# Designing a nanobody against an autophagy-related protein from Stentor coeruleus

Target sequence: MWKFKEDHTLDERKKEVGKIARFWPDKIPMVLEKFKNSRLDNIPKAKLLCPRTYSFFQFISCLRTKLKLDSKQALYVFANEKQLVTGDKSILELYEECKDEDGFLYLKYCEHETLGCNYNLSSE

Starting nanobody, numbered sequentially along the chain: EVKLVESGGGLVQPGGSLRLSCAASGSISSLNAVGWYRQTPGKQRDLVADIVGFFPPHYGDSVKGRFTISRDNTKNTVYLQMNSLKPEDTAVYYCYGAVDADNQYWGQGTQVTVSS

A model of the two together, with the target as the first chain:
């Protein structure tokens, strides 16, 4: 479930990606949202433009800084709510593998490695 | 609304340095992106450098290692330090800022000429 998709039609999202591609051809358009159950801070602006030359490790480093996480606080990122992203991919590789039909790369984050960041679905 | 005004362009010898400034009439902290493009006659605008969102500065391949972009939110100013200038750097340099893909602001441009 993506708040961004609820707030914007498919046509609107496709048009936005087209505008981004025109003005920022060197950037990857992303939507970054927090899992509902996560205790981490929200990022106020869900739409991000990541340099296409970044590795996933570089992206995570920037995100940790934005969220003000210290070294003992966990951060996990999932593509399309399904796939935990590993740090050896480039952002461009991830985009090509996982981009949505609208052209955005959809990512969710939380502090828990379990898919969906869902403590209540299993014995604690 | 944000208005952007560039300064610091001019004529410089190869190997020289210039510092471009881009003063904003509104708070640059409201801008998701700030940066510099350059254009030579008859060509598309080329990205020189930008700062987008929470990512570190990003540079075009032809200027990486020679140019440095920075922003000073207290002075509402974006800078471009240009070192080791080459004749190929001759262009009109434009400052830009953006809230998003629909809301962009551009300066009038400042000429940089590197004479050989």
């Amino acid at each position: 479930m993506w708040k961004f998709k609820e707030d914007h039609t498919l046509d609107e999202r496709k048009k936005e990606v087209g505008k981004i591609a025109r003005f920022w051809p060197d950037k990857i358009p992303m939507v970054l949202e927090k899992f509902k159950n996560s205790r981490l801070d929200n990022i106020p602006k869900a739409k991000l433009l990541c340099p296409r030359t970044y590795s996933f490790f570089q992206f995570i480093s920037c995100l940790r800084t934005k969220l003000k996480l210290d070294s003992k606080q966990a951060l996990y990122v999932f593509a399309n709510e399904k796939q935990l992203v590993t740090g050896d991919k480039s952002i461009l590789e991830l985009y090509e593998e996982c981009k949505d039909e609208d052209g955005f790369l959809y990512l969710k984050y939380c502090e828990h490695e379990t898919l969906g960041c869902n403590y209540n679905l299993s014995s604690e | 609304e944000v208005k952007l005004v560039e300064s610091g362009g001019g004529l410089v010898q190869p190997g020289g340095s210039l510092r471009l400034s881009c003063a904003a009439s509104g708070s640059i902290s409201s801008l998701n992106a700030v940066g510099w493009y350059r254009q030579t006659p008859g060509k598309q605008r080329d990205l020189v450098a930008d700062i987008v969102g929470f990512f570190p500065p990003h540079y075009g391949d032809s200027v990486k290692g020679r140019f440095t972009i920075s922003r000073d939110n207290t002075k509402n100013t974006v800078y471009l330090q240009m070192n080791s200038l080459k004749p190929e750097d001759t262009a009109v340099y434009y400052c830009y800022g953006a809230v998003d893909a629909d809301n962009q602001y551009w300066g009038q441009g400042t000429q940089v000429t590197v004479s050989s």

All structures and binding effects here are computed estimates that only experiments could confirm.

## Trial 1: P56F

Pro56, in the binder's CDR2, rests against the target's Tyr54 and Cys62. Is P56F neutral for binding? No, it is predicted to be detrimental. The new ring adds target Leu48, Cys50 and Phe59, but the pose shifts and binder Phe54 loses target Leu48, Cys62 and Leu63. The added bulk seems to displace its neighbor.

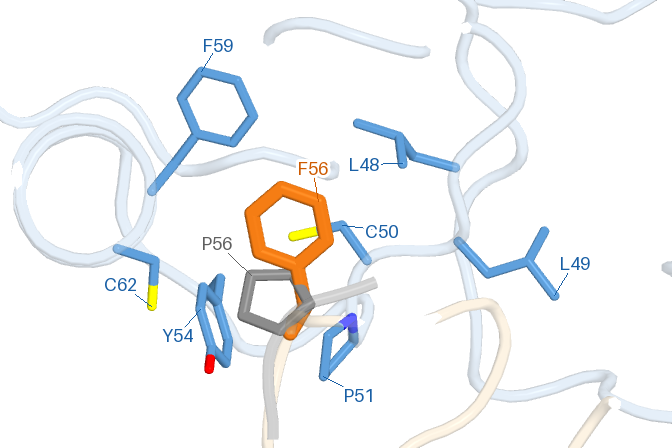
P56F with the old binder overlaid on the new pose: old side chain gray, new one orange, and target residues, including Tyr54, Phe59 and Cys62, blue. Dashes in these pictures mark polar contacts in a single prediction; the text goes by what most predictions agree on, which may be fewer bonds.

## Trial 2: P56G

If the binder instead acquires P56G, giving up the same proline contacts, which way would binding move? Upward, most likely, and this becomes the current lead. Gly56 makes a backbone hydrogen bond to target Tyr54, and binder Phe55 gains target Leu48. Glycine's flexibility and free backbone NH may let the loop settle closer.

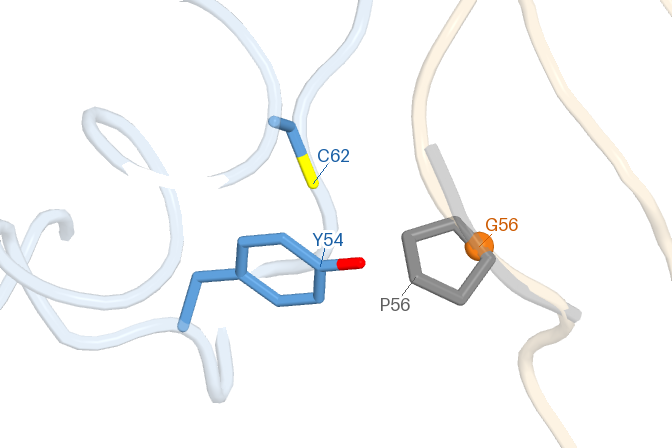
P56G beside target Tyr54 and Cys62.

## Trial 3: F54M

Binder Phe54, in CDR2, lies against target Ile43, Leu48, Cys62, Leu63 and Lys66. What does F54M do to binding? Little is predicted to change, so phenylalanine stays. Methionine trades target Ile43 and Leu48 for Phe59, suggesting that a flexible hydrophobic chain can stand in for the ring.

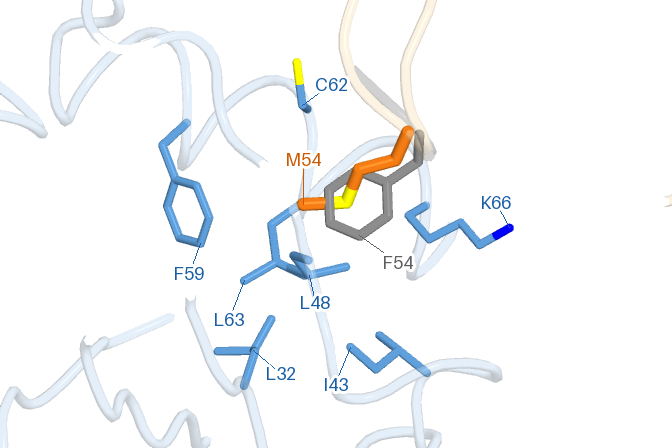
F54M among target Leu48, Phe59, Cys62, Leu63 and Lys66.

## Trial 4: N32D + V99I + Q104V

Binder Asn32, in CDR1, grazes target Lys45 and Leu49. In CDR3, Val99 has no steady contact and Gln104 leans on target Phe23. Does N32D + V99I + Q104V improve complementarity? Yes, predicted binding improves, and all three mutations join the current lead. Asp32 forms a salt bridge with target Lys45, Ile99 brushes that lysine, and Val104 keeps the Phe23 contact. The charge pair plausibly helps, but the credit cannot be divided.

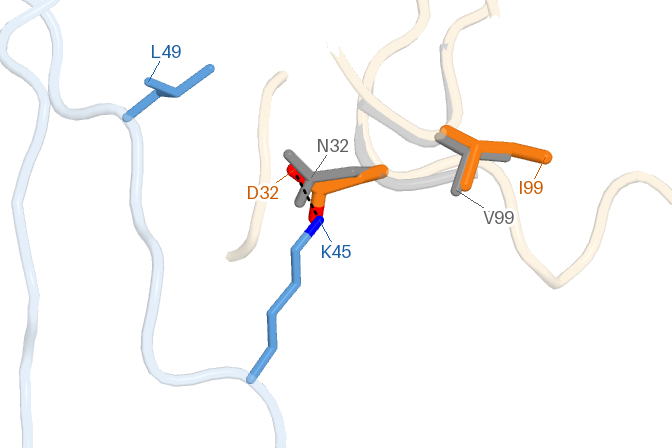
N32D and V99I near target Lys45 and Leu49.

## Trial 5: D32F

Binder Asp32 now pairs with target Lys45. Would D32F be a neutral exchange? No, the prediction is unfavorable, and aspartate stays. Phenylalanine turns to target Leu48 and Leu49, hydrophobic contacts that apparently cannot repay the lost salt bridge.

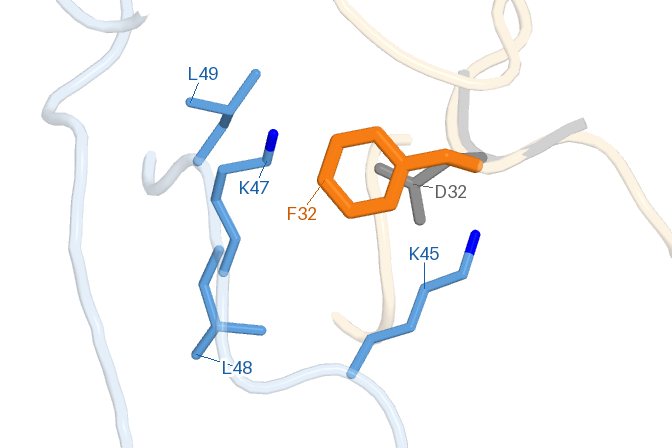
D32F near target Lys45, Leu48 and Leu49.

## Trial 6: D50A

Binder Asp50, in CDR2, forms a salt bridge with target Lys27 but also sits near the like-charged Asp26. Suppose the current lead acquires D50A: where does binding go? Sharply downward, by prediction, so Asp50 is kept. No reliable pose emerges, leaving the new contacts unknown. The salt bridge probably matters more than the nearby repulsion.

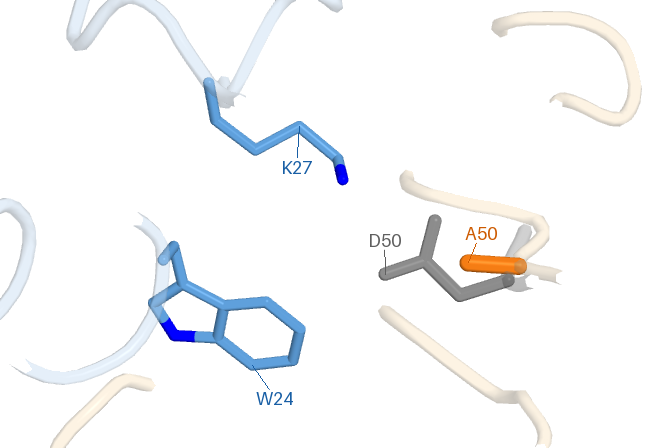
D50A with target Trp24 and Lys27.

## Trial 7: D32W

Return to binder Asp32 and its partner, target Lys45. What consequence does D32W have? Predicted binding weakens, and the current lead stands. Tryptophan reaches target Trp24, Lys47 and Leu49 and hydrogen-bonds to the Lys47 backbone. Both aromatic replacements give up Lys45, which suggests that charge is worth more here than contact area.

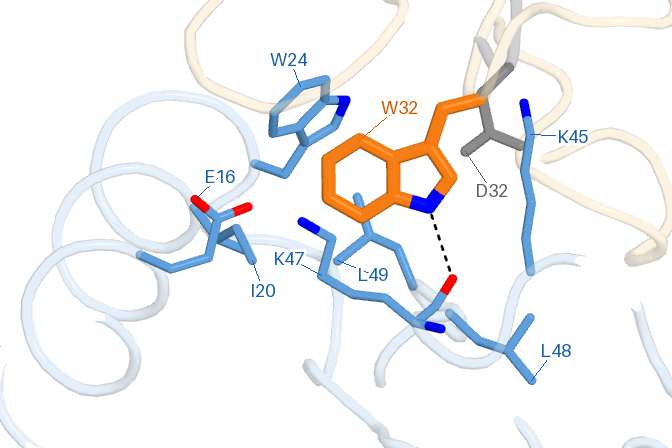
D32W near target Trp24, Lys45, Lys47 and Leu49.

## Trial 8: D50N + F54D + H58F

In CDR2, Asp50 pairs with target Lys27, Phe54 covers the patch around target Leu63, and His58 touches target Pro51 and hydrogen-bonds to Asp26. Does D50N + F54D + H58F make a better fit? No, modelled binding is far worse, and the set is dropped.

Asn50 hydrogen-bonds to target Asp26 and Lys27, Asp54 has only a salt bridge to Lys66, and Phe58 rests on Asp26. Binder Asp32 also loses its packing against target Lys45. Losing the Lys27 charge pair and the hydrophobic cover could both contribute.

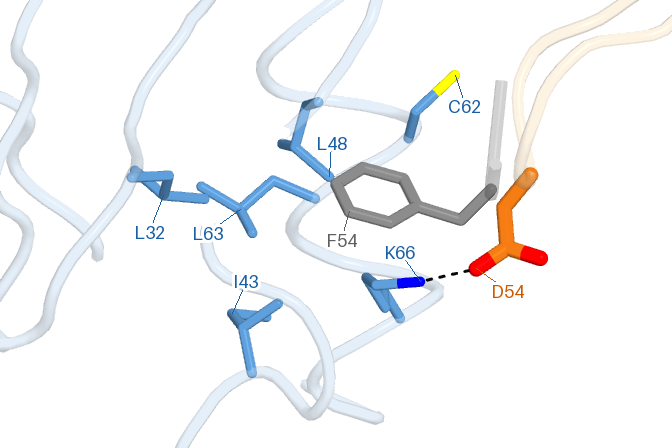
F54D among target Leu48, Cys62, Leu63 and Lys66.

## Trial 9: F54Y + H58I + A101R

Binder Phe54 and His58 start from those same contacts, while Ala101, in CDR3, touches target Lys19. Is F54Y + H58I + A101R neutral? No, it is predicted to be highly detrimental, and none is adopted. Without a dependable pose, the cause stays open. A hydroxyl in a hydrophobic patch and an arginine beside a lysine are both possible liabilities.

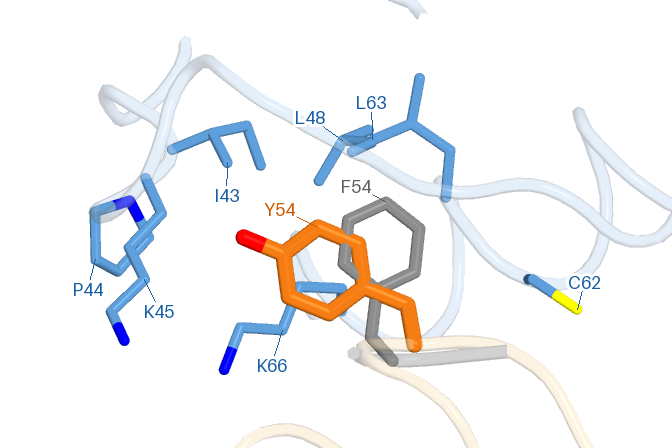
F54Y with target Ile43, Leu48, Leu63 and Lys66.

## Trial 10: H58T

Binder His58 still contacts target Pro51 and hydrogen-bonds to Asp26. With H58T alone, which direction would binding take? The prediction points upward, making this the current lead. Threonine loses the hydrogen bond and only skims target Asp26, Lys27 and Pro51. These contacts do not explain the gain, though a smaller side chain may simply fit more easily.

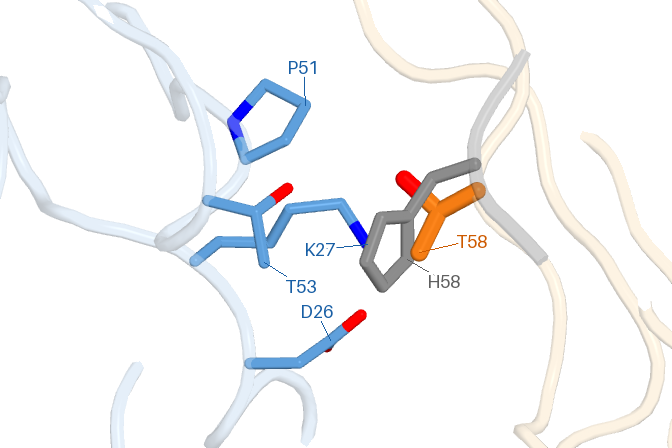
H58T near target Asp26, Lys27 and Pro51.

## Trial 11: A98V

Binder Ala98, in CDR3, sits against target Trp24. How does A98V affect binding? It is expected to become much weaker, so alanine remains. Valine still touches Trp24, but binder Ile99 loses the backbone hydrogen bond it now makes to target Lys45. The branched side chain may be too large, nudging the loop out of place.

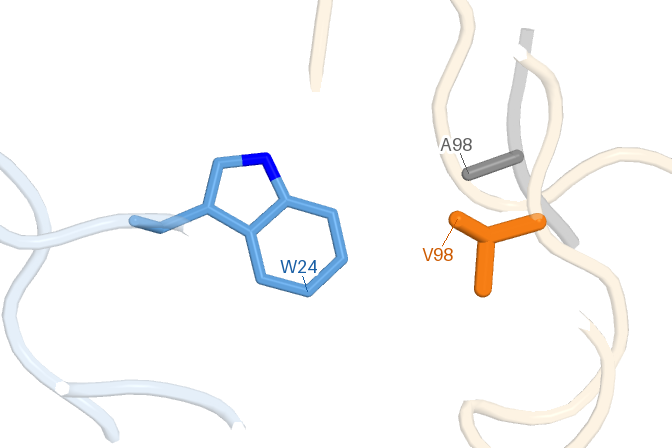
A98V beside target Trp24.

## Trial 12: V104Y

Binder Val104 lies on target Phe23. Does V104Y improve complementarity there? No, computed binding worsens, and valine is retained. Tyrosine meets the same Phe23 and gains no other partner, so the contacts give no clear reason for the decline.

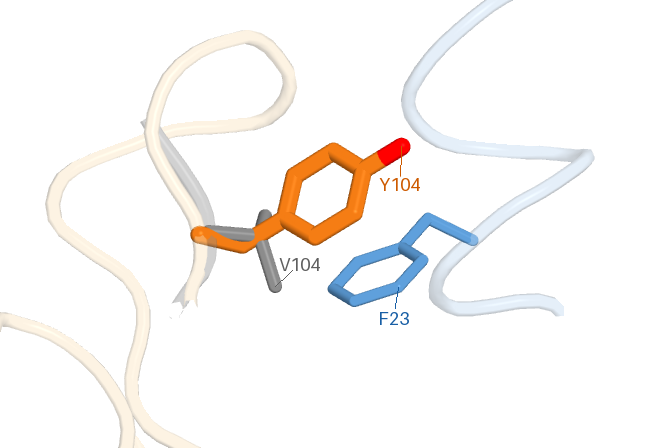
V104Y beside target Phe23.

## Trial 13: D50N + I99L + D100Y

Binder Asp50 pairs with target Lys27, Ile99 bonds through its backbone to target Lys45, and Asp100, also in CDR3, grazes target Trp24. Does D50N + I99L + D100Y leave binding as it is? No, a large loss is predicted, and the current lead is unchanged.

Asn50 touches target Trp24 and has a hydrogen bond to Lys27 in place of the salt bridge. Leu99 only brushes target Lys45, while Tyr100 reaches Lys47 and Leu49. Binder Tyr96 loses its hydrogen bond to target Trp24, and binder Asp102 its packing on target Lys19. Every variant lacking Asp50 has fared badly, making that charge a suspect, although D50N is never tested alone.

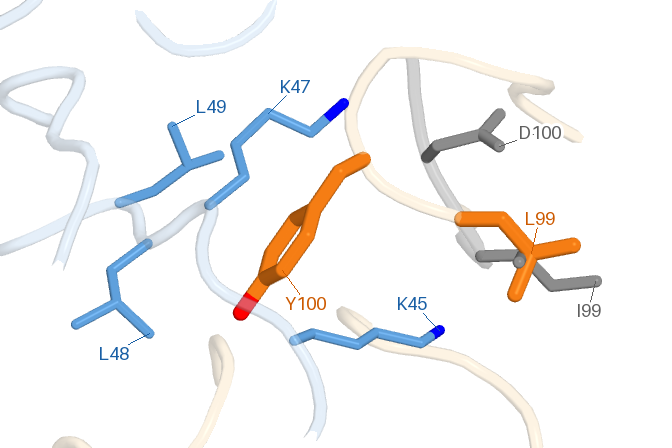
D100Y and I99L near target Lys45, Lys47 and Leu49.

## Trial 14: I99L

Take binder Ile99 again, with its backbone bond to target Lys45. If the current lead acquires only I99L, where would binding move? Probably nowhere, and isoleucine stays. Leucine loses the bond and keeps just a light touch on Lys45. That bond therefore seems dispensable, and I99L alone cannot explain the previous trial.

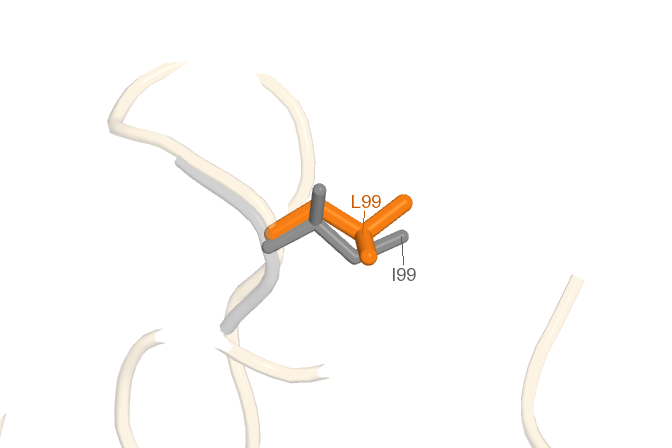
I99L, with no target residue close enough to be drawn.

## Trial 15: F55V

Binder Phe55, in CDR2, nestles among target Leu48, Leu49, Cys50, Pro51, Tyr54, Phe59 and Cys62. What follows from F55V? Predicted binding becomes far weaker, so phenylalanine is kept. Valine no longer reaches target Leu48, Leu49 or Cys62, and binder Val52 loses target Lys27. Although hydrophobic, valine is probably too short to fill this pocket.

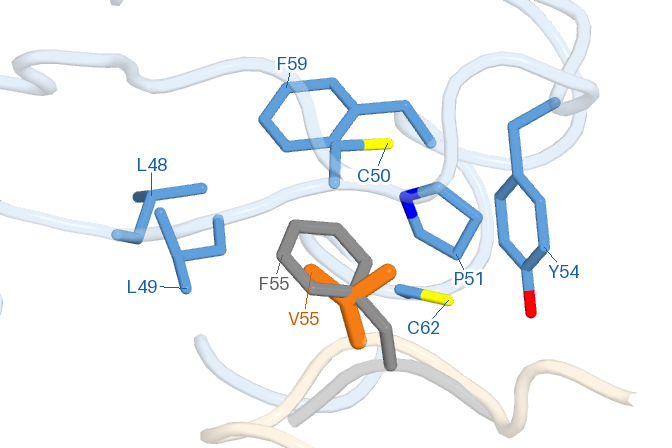
F55V among target Leu48, Leu49, Pro51, Tyr54, Phe59 and Cys62.

## Trial 16: A101W

Binder Ala101 rests against target Lys19. Does A101W improve the fit? No, binding is predicted to worsen greatly, and alanine stays. Tryptophan leaves Lys19 for target Trp24, Lys47 and Leu49, with hydrogen bonds to the first two, and binder Asp100 gains a salt bridge to target Lys45. However, binder Phe55, Tyr96 and Ile99 lose their links to target Leu48, Phe23 and Lys45, respectively. Accommodating the large ring seems to disturb the wider interface.

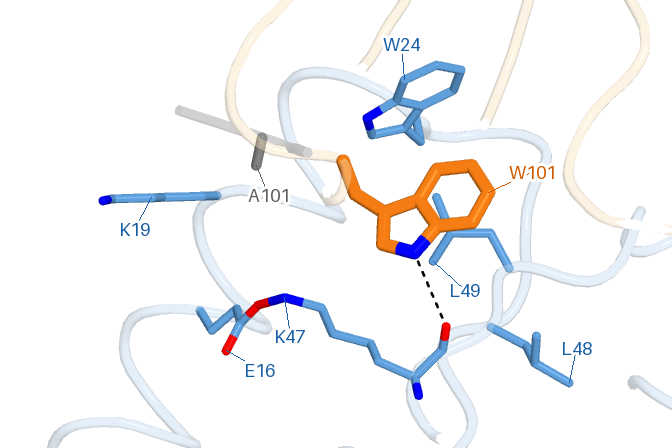
A101W near target Lys19, Trp24, Lys47 and Leu49.

## The best design and what the target wants

The best design carries N32D + P56G + H58T + V99I + Q104V. It has a confidently modelled interface and is predicted to bind far better than the starting nanobody.

Final sequence: EVKLVESGGGLVQPGGSLRLSCAASGSISSLDAVGWYRQTPGKQRDLVADIVGFFGPTYGDSVKGRFTISRDNTKNTVYLQMNSLKPEDTAVYYCYGAIDADNVYWGQGTQVTVSS

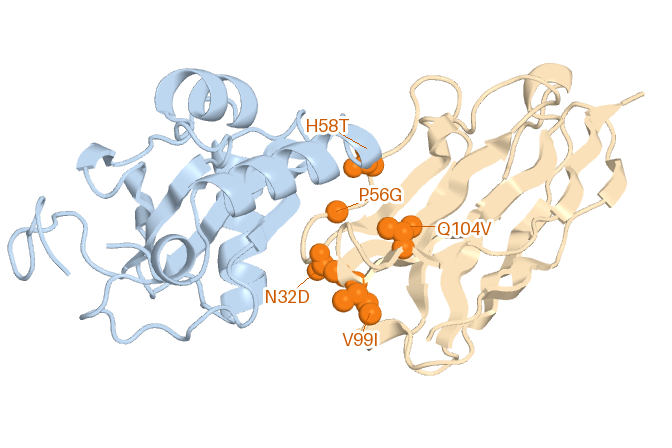
The final complex, with the target pale blue, the binder pale orange and the side chains that differ from the start as orange spheres.

The predictions favor a hydrophobic core in CDR2. Binder Phe55 fills the pocket lined by target Leu48 to Pro51, Tyr54, Phe59 and Cys62. Beside it, binder position 54 takes phenylalanine or methionine against target Leu63 and Lys66. Small residues do best nearby: glycine at binder position 56 and threonine at 58.

They also favor aspartates facing the target's lysines, with binder Asp50 at Lys27 and Asp32 at Lys45. Binder Asp102 pairs similarly with target Lys19, though it is never varied. Elsewhere in CDR3, compact side chains are preferred: Ala98 against target Trp24, Ala101 against Lys19 and Val104 against Phe23. Binder Tyr96 and Trp106 also meet target Phe23, and binder position 99 tolerates isoleucine or leucine.

The predictions argue against removing the binder's charge at 32 or 50, shrinking Phe55, or adding bulk at 56, 98, 101 or 104. On this target, a larger side chain often finds new contacts while giving up ones that appear to matter more.